# Fitting a minibinder to a surface that is part polar, part greasy

How can one small protein satisfy charged side chains and exposed backbone in one place, and cover greasy helices in another? That is the problem posed by this site on the SMODS and SLOG-associating 2TM effector domain-containing protein from Enterobacterales. Polar groups need partners to replace the water they lose, while nonpolar surfaces need a matching shape.

The target sequence: MSGQPTRNEIYFRIWYSYWLEVMTETFNRRLDNSIHALLLTLGALVSVTHQPGWVFGIIIAALSACQVAWQYGKQGEAARQQARRYVKLIGQMHSLSPQEILDHLDVIEEFDSTAQSSLFNSARNRTFISLNMRHREKLTLWEKFISSIAGGIPR

Our starting minibinder, which lays two helices against the site, has 65 residues: QESFDERKARHRKSHHDRFAREQRAAENGEPEDEEIVAAEDAELAALNAEEIKPGGPLIILLAAL

Predicted complex (target, then binder):
């Protein structure tokens, strides 16, 4: 595939990357908020109930380790910054030549987030909506579930 | 040695080529190559399955909250 991309192919590339970053930001932000809420709830329950603390202690330690290991807050912020870069390009792209767009894209894509693979088809469907196209991919149950966390299932 | 994240990134980029093929098929009235599409769908399913194993129960628990 060595031919030059059309404007529509470039627009798909921009919108697809944009939606992936938006969904990734939402997914990571909601996971981060949920872990913090759970840790606060478990901490309150330990303080109030005085139940055998070693069970709650193990659960709290595991959640805290997940927080440190996966850094959902950092990943969410990185995705938000990347989505802002794509929004700026989307606002300019109609006034740029295809080559100028590709030059900007090559720089911006360096900072792309590692998205959940379950979001790929949802992001394609959002992109088709943004391009005013009727094609839609069918989502599996797992893809629908993850997409619900990441901002909703596109129609 | 390609990491899981690199495999996801490669598959993500394959969707650009898939869109280009879809556009050419529509313009020419030709059917899509079902073998290539099936291989891409299978790769995504494998990526999704690998992603579920390490974090699936935790994600399900957190979403229930």
């Amino acid at each position: 595939m060595s031919g030059q991309p059309t404007r529509n192919e470039i627009y798909f590339r921009i919108w697809y990357s944009y939606w992936l970053e938006v969904m990734t930001e939402t997914f990571n932000r909601r996971l981060d908020n949920s872990i913090h809420a759970l840790l606060l709830t478990l901490g309150a329950l330990v303080s109030v109930t005085h139940q055998p603390g070693w069970v709650f202690g193990i659960i709290i330690a595991a959640l805290s380790a997940c927080q440190v290991a996966w850094q959902y807050g950092k990943q969410g912020e990185a995705a938000r910054q990347q989505a802002r870069r794509y929004v700026k390009l989307i606002g300019q792209m109609h006034s740029l030549s295809p080559q100028e767009i590709l030059d900007h894209l090559d720089v911006i894509e360096e900072f792309d987030s590692t998205a959940q693979s379950s979001l790929f088809n949802s992001a394609r469907n959002r992109t088709f909506i943004s391009l005013n196209m009727r094609h839609r991919e069918k989502l599996t149950l797992w893809e629908k579930f993850i997409s619900s966390i990441a901002g909703g299932i596109p129609r | 040695q390609e990491s899981f994240d690199e495999r996801k990134a490669r598959h993500r980029k394959s969707h650009h080529d898939r869109f280009a093929r879809e556009q050419r098929a529509a313009e020419n009235g030709e059917p899509e190559d079902e073998e290539i599409v099936a291989a891409e769908d299978a790769e995504l399913a494998a990526l999704n399955a690998e992603e579920i194993k390490p974090g699936g129960p935790l994600i399900i628990l957190l979403a229930a909250l």

Every structure and outcome here is computed, and none has been confirmed by experiment. Each step applies one or more edits to the running best and is judged against it.

## The polar face and its rim

Does E22V in the binder's first helix improve, impair or maintain binding? It likely impairs it. Binder Glu22 forms a salt bridge with target Arg124, though it also lies near the like charge of Glu137. Valine instead rests against target Phe128 and His135, and binder His15 loses its hydrogen bond to target Tyr16. The new nonpolar contact apparently fails to repay what is lost.

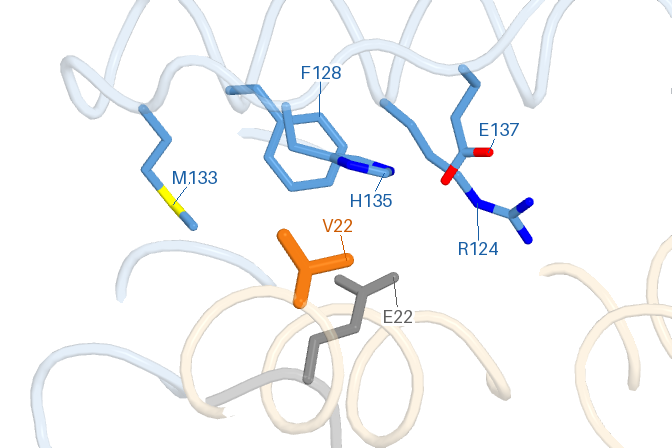
E22V, with the old side chain in gray, the new one in orange, and target residues including Arg124, Phe128 and His135 in blue. Throughout, dashed lines are the polar contacts of just the one model drawn; the description keeps to bonds found in a majority of the models.

Suppose K8T is present. Is this a poorer binder? Yes, a far poorer one, by prediction. Binder Lys8 hydrogen-bonds to the backbone of target Ala115 and lies against Ser117. With threonine, the binder cannot be placed reliably, perhaps because a short, branched side chain cannot reach that loop.

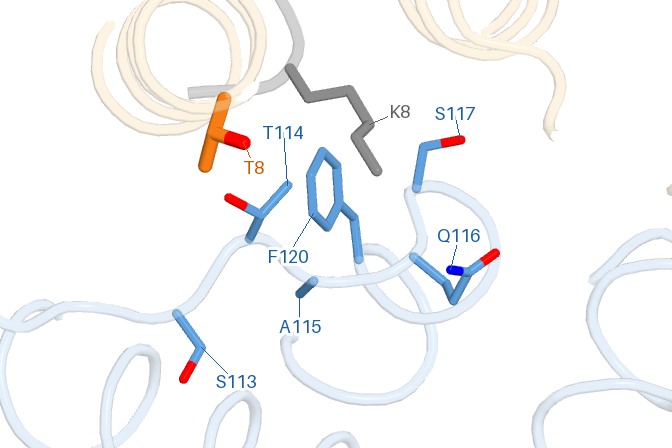
K8T, laid onto the earlier design's pose beside target Ala115 and Ser117.

If we make N48T in the second helix, do we lose affinity? Yes, predicted affinity falls sharply. Binder Asn48 hydrogen-bonds with target Ser117, Ser118 and Glu143, whereas the variant has no dependable binding geometry. Threonine is polar too, but its hydroxyl probably cannot reproduce an amide's arrangement of donor and acceptor.

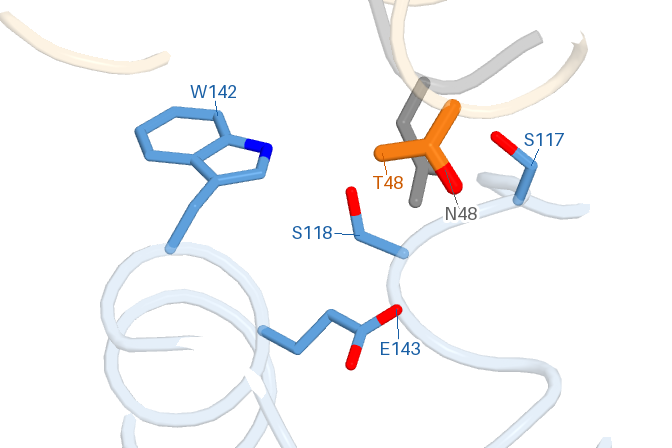
N48T with target Ser117, Ser118, Trp142 and Glu143.

Does K13R/E22D do anything to binding at all? Yes, it is predicted to strengthen it, and the pair joins the running best. Neither residue at binder position 13 holds a lasting target contact. Asp22 gives up both the bridge to target Arg124 and the closeness to Glu137, while binder Arg18 settles against Arg124. Relief of repulsion may help, although valine also removes that charge and fares worse. We cannot credit either edit alone.

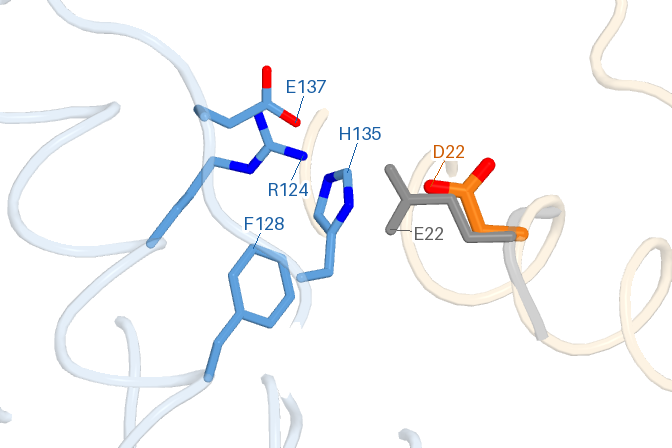
E22D with target Arg124, Phe128, His135 and Glu137.

Would you expect R12I/L58I to improve, impair or maintain binding? It likely impairs it severely. Binder Arg12 pairs with target Asp112, hydrogen-bonds to Ser17 and the Ser113 backbone, and lies along Leu20 and Phe120. Binder Leu58 touches target Cys66 and Trp70. The variant yields no trustworthy complex. Losing arginine's polar network is a tempting explanation, but the edits are not separated.

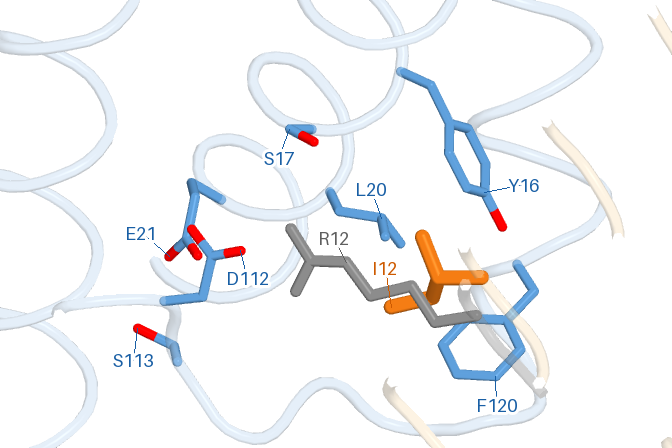
R12I among target Ser17, Leu20, Asp112, Ser113 and Phe120.

## Around the target's tryptophans and Ser117

Suppose we introduce G55Q. Does the binder become poorer? No, it is predicted to be better, and the edit is carried forward. Binder Gly55 has no persistent partner, but glutamine lies against target Trp70 and hydrogen-bonds to Tyr72 and Gln116. It plausibly helps by linking the aromatic patch to the polar loop, and it also generally suits a helix better than glycine does.

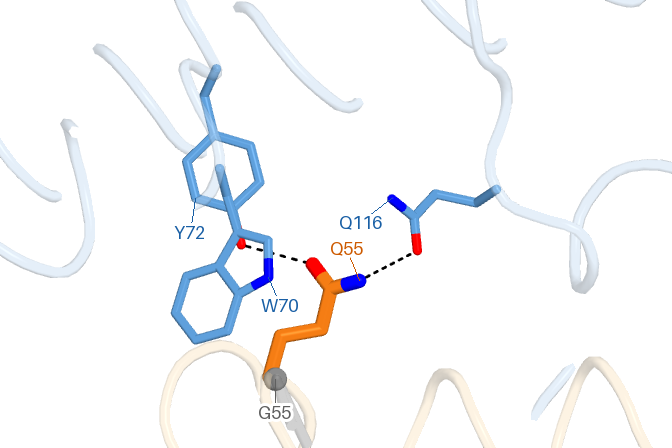
G55Q with target Trp70, Tyr72 and Gln116.

If we make I60T, is affinity lost? No, predicted affinity is about the same, and the running best keeps isoleucine. Binder Ile60 rests on target Trp142, while threonine only grazes Trp142 and Phe145. This particular contact seems to contribute little.

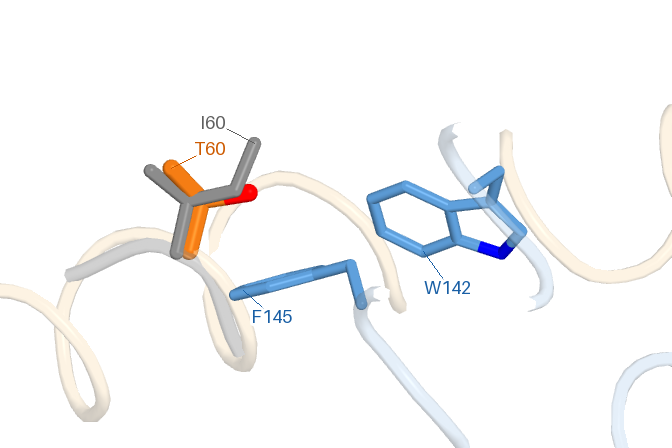
I60T beside target Trp142 and Phe145.

Does D5K/E51Y make any difference? Yes, it greatly weakens predicted binding. Binder Asp5 only brushes target Thr114, but binder Glu51 hydrogen-bonds to target Ser117 and the backbone there and at Ser118. The variant finds no convincing placement. A bulky ring may be a poor substitute for a carboxylate here, though the charge reversal at position 5 could also matter.

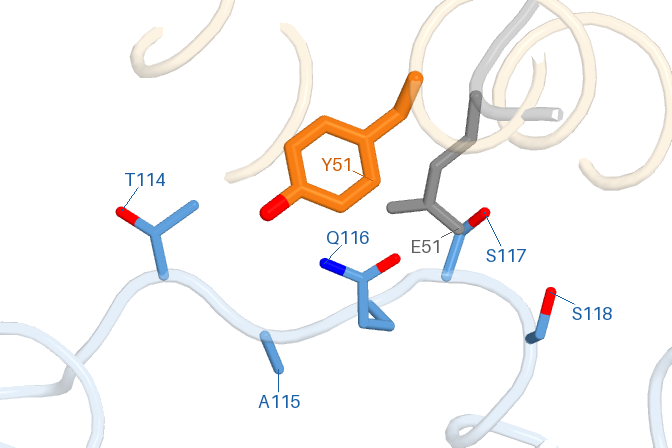
E51Y, laid onto the earlier design's pose near target Gln116, Ser117 and Ser118.

Is L47T likely to improve, impair or maintain binding? It likely impairs it, and badly. Binder Leu47 hardly reaches target Ser117, yet with threonine the whole arrangement becomes uncertain. The contacts do not explain this. Leucine may support the binder's own helix or fold.

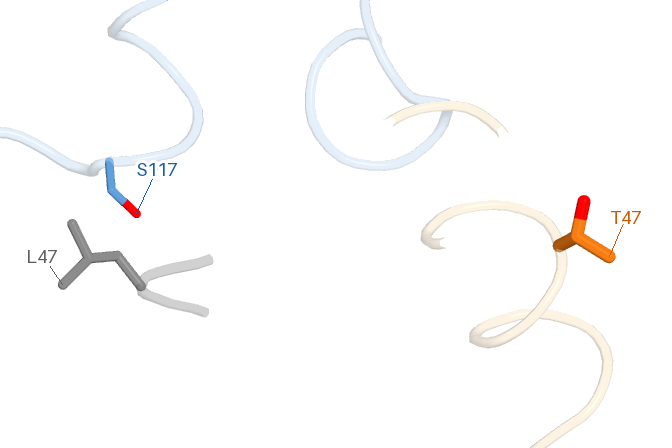
L47T, laid onto the earlier design's pose near target Ser117.

Suppose A20N/Q55N is present. Do we have a poorer binder? Yes, a much poorer one is predicted. Binder position 20 touches target Glu9 before and after. Asn55 stays on target Trp70 and hydrogen-bonds to it, but loses the bonds to Tyr72 and Gln116. Shorter reach may matter, although this step cannot divide the cost between the edits.

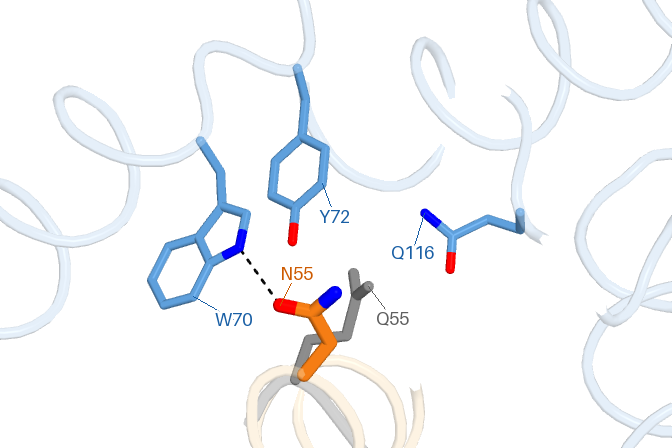
Q55N, from A20N/Q55N, with target Trp70, Tyr72 and Gln116.

## Along target Phe120 and Arg124

If we make R18Q/L44Y, do we lose affinity? Yes, computed affinity drops steeply. Binder Arg18 forms a salt bridge with target Glu137 and lies against Arg124, while binder Leu44 covers target Ser117 and Phe120. No reliable complex emerges after the edits. Lost charge, added bulk or both could be responsible.

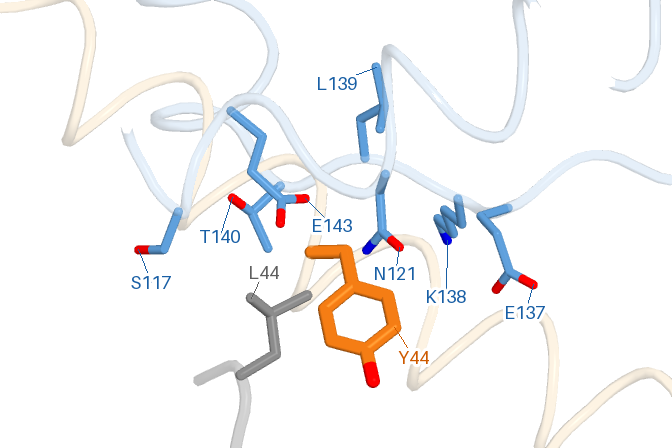
L44Y, laid onto the earlier design's pose near target Ser117, Asn121 and Glu143.

Does R18Y by itself do anything? Yes, it weakens modelled binding greatly, leaving the binder's position unresolved. Tyrosine would remove the like-charge encounter with target Arg124, but it cannot form a salt bridge with Glu137. Arginine's attraction and flexible reach therefore seem worth the nearby repulsion.

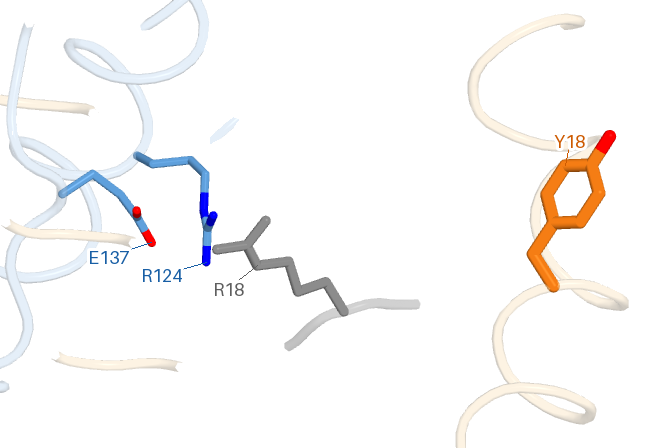
R18Y, laid onto the earlier design's pose beside target Arg124 and Glu137.

Will K8G/L65V improve, impair or maintain binding? It likely impairs it heavily. Glycine removes the binder side chain that reaches target Ala115 and Ser117, and valine shortens the terminal residue that touches target Leu38. The variant has no well-defined placement. The result echoes K8T, but L65V may share the blame.

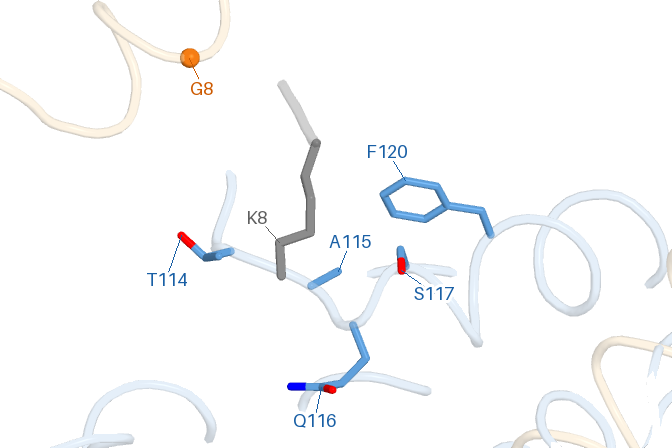
K8G, laid onto the earlier design's pose near target Ala115, Ser117 and Phe120.

## The greasy helices and their aromatic edge

Suppose the binder carries L62Q. Is it poorer? Yes, the prediction is for weaker binding. Binder Leu62 sits against target Ser34 and Ile35. Glutamine touches Leu31 and Ser34 instead, and binder Gln55 loses its hydrogen bond to target Gln116. An amide probably finds too little compensation for shedding water on this largely nonpolar surface.

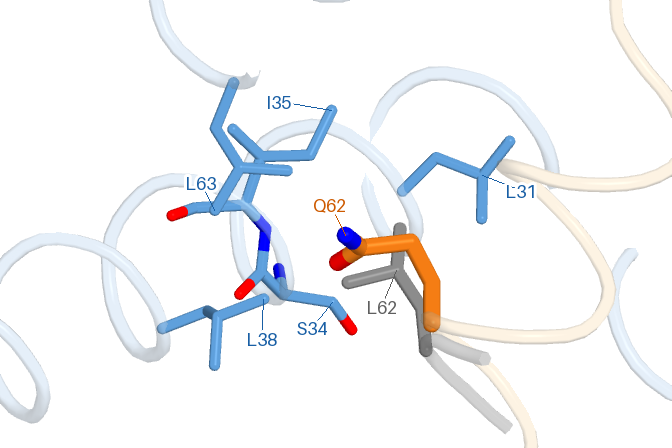
L62Q among target Leu31, Ser34, Ile35 and Leu38.

If we make Q55N alone, do we lose affinity? Yes, predicted affinity falls. Binder Asn55 still touches target Trp70, but the hydrogen bonds to Tyr72 and Gln116 disappear, presumably because the side chain is a methylene too short. The loss is milder than with A20N/Q55N, suggesting that A20N adds a cost in that pair.

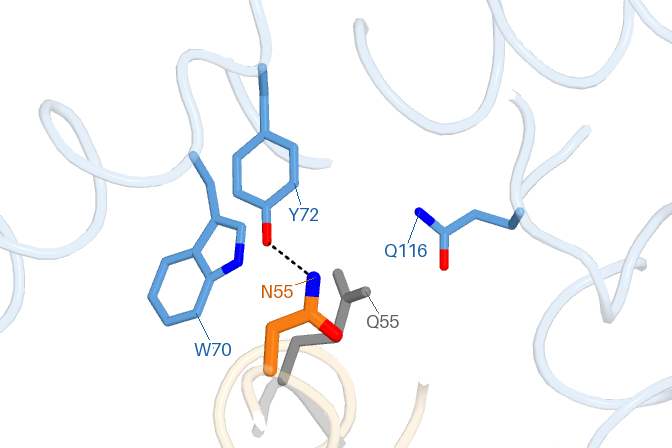
Q55N alone, with target Trp70, Tyr72 and Gln116.

Does H16Q/I59V affect binding at all? Yes, it is expected to weaken it. Binder position 16 keeps target Arg13 but trades Phe12 for Tyr16, and neighboring contacts rearrange. Binder Val59 retains target Phe27 and Phe145 but loses isoleucine's contacts with Leu31 and Ile146. A less well filled hydrophobic patch is plausible, though either edit could be the cause.

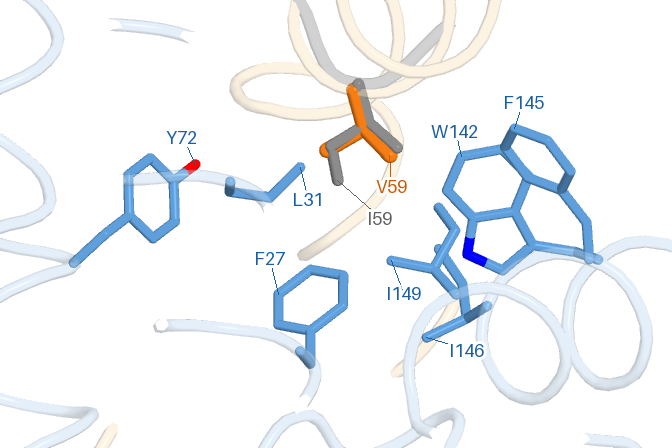
I59V among target Phe27, Leu31, Phe145 and Ile146.

What is your estimate for P54E: does it improve, impair or maintain binding? It likely improves it, and it enters the running best. Binder Pro54 rests on target Trp70, which glutamate only skims, so direct contact does not explain the gain. Nearby, binder Asn48 gains packing and Glu51 a hydrogen bond, both with target Ser118. Replacing proline restores a backbone NH and may let the helix sit more comfortably.

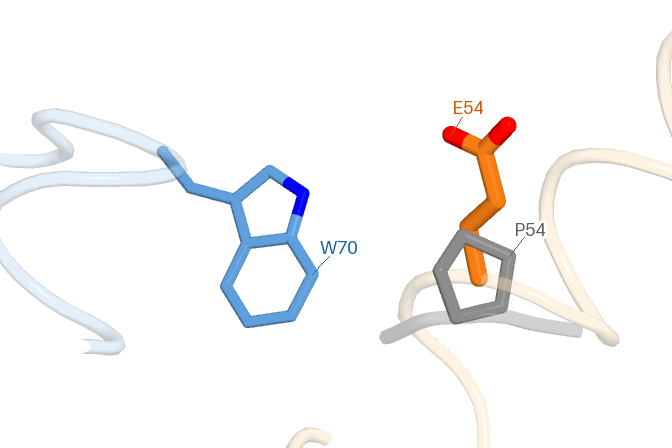
P54E beside target Trp70.

Suppose we add Q55F. Is the binder poorer? Yes, far poorer in the prediction. Binder Phe55 keeps contact with target Trp70 but cannot make glutamine's hydrogen bonds to Tyr72 and Gln116. Binder Leu58, Ile59 and Leu62 each lose some packing too. Taken with glycine and asparagine, this suggests that the position needs both reach and polarity, despite its aromatic neighbors.

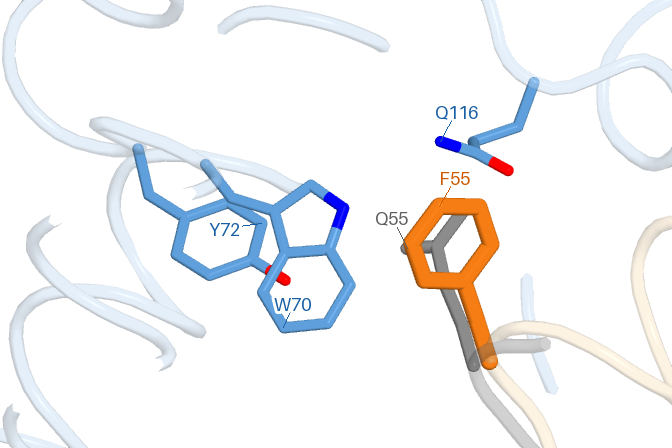
Q55F with target Trp70, Tyr72 and Gln116.

## The whole interface

The best design carries K13R/E22D/P54E/G55Q. Its interface is modelled with confidence, and it is predicted to bind far better than the start.

Its sequence: QESFDERKARHRRSHHDRFARDQRAAENGEPEDEEIVAAEDAELAALNAEEIKEQGPLIILLAAL

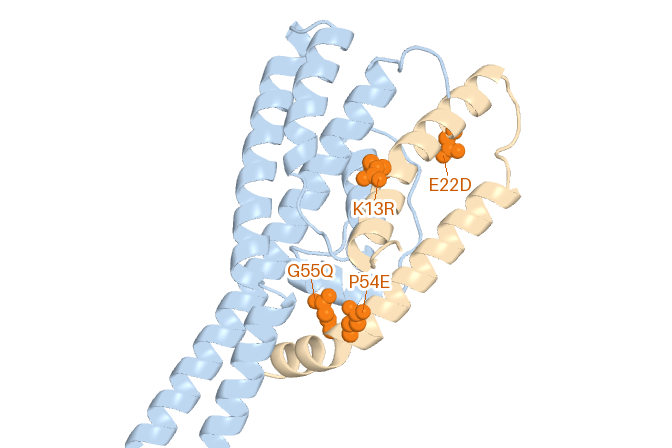
The final complex, with the target in pale blue, the binder in pale orange, and side chains that differ from the start as orange spheres.

So what does this target want? On the polar face, the predictions favor side chains with the reach and geometry to bond with the target stretch from Asp112 to Ser118. Binder Lys8 and Asn48 have the clearest support, while the evidence for Arg12 and Glu51 comes from paired edits. The predictions also favor binder Arg18 opposite target Glu137, and binder Gln55 spanning target Trp70, Tyr72 and Gln116.

On the greasy helices, they favor full-sized aliphatic side chains: binder Leu62 and, less certainly, Ile59. Binder position 60 tolerates threonine. Residues with little direct contact count too, with leucine preferred to threonine at binder position 47, glutamate preferred to proline at 54, and Arg13 and Asp22 favored as a pair.

The predictions argue against shortening the binder's polar anchors, putting valine at 22 or an amide at 62, and exchanging the polar partners at 18 or 55 for aromatic bulk.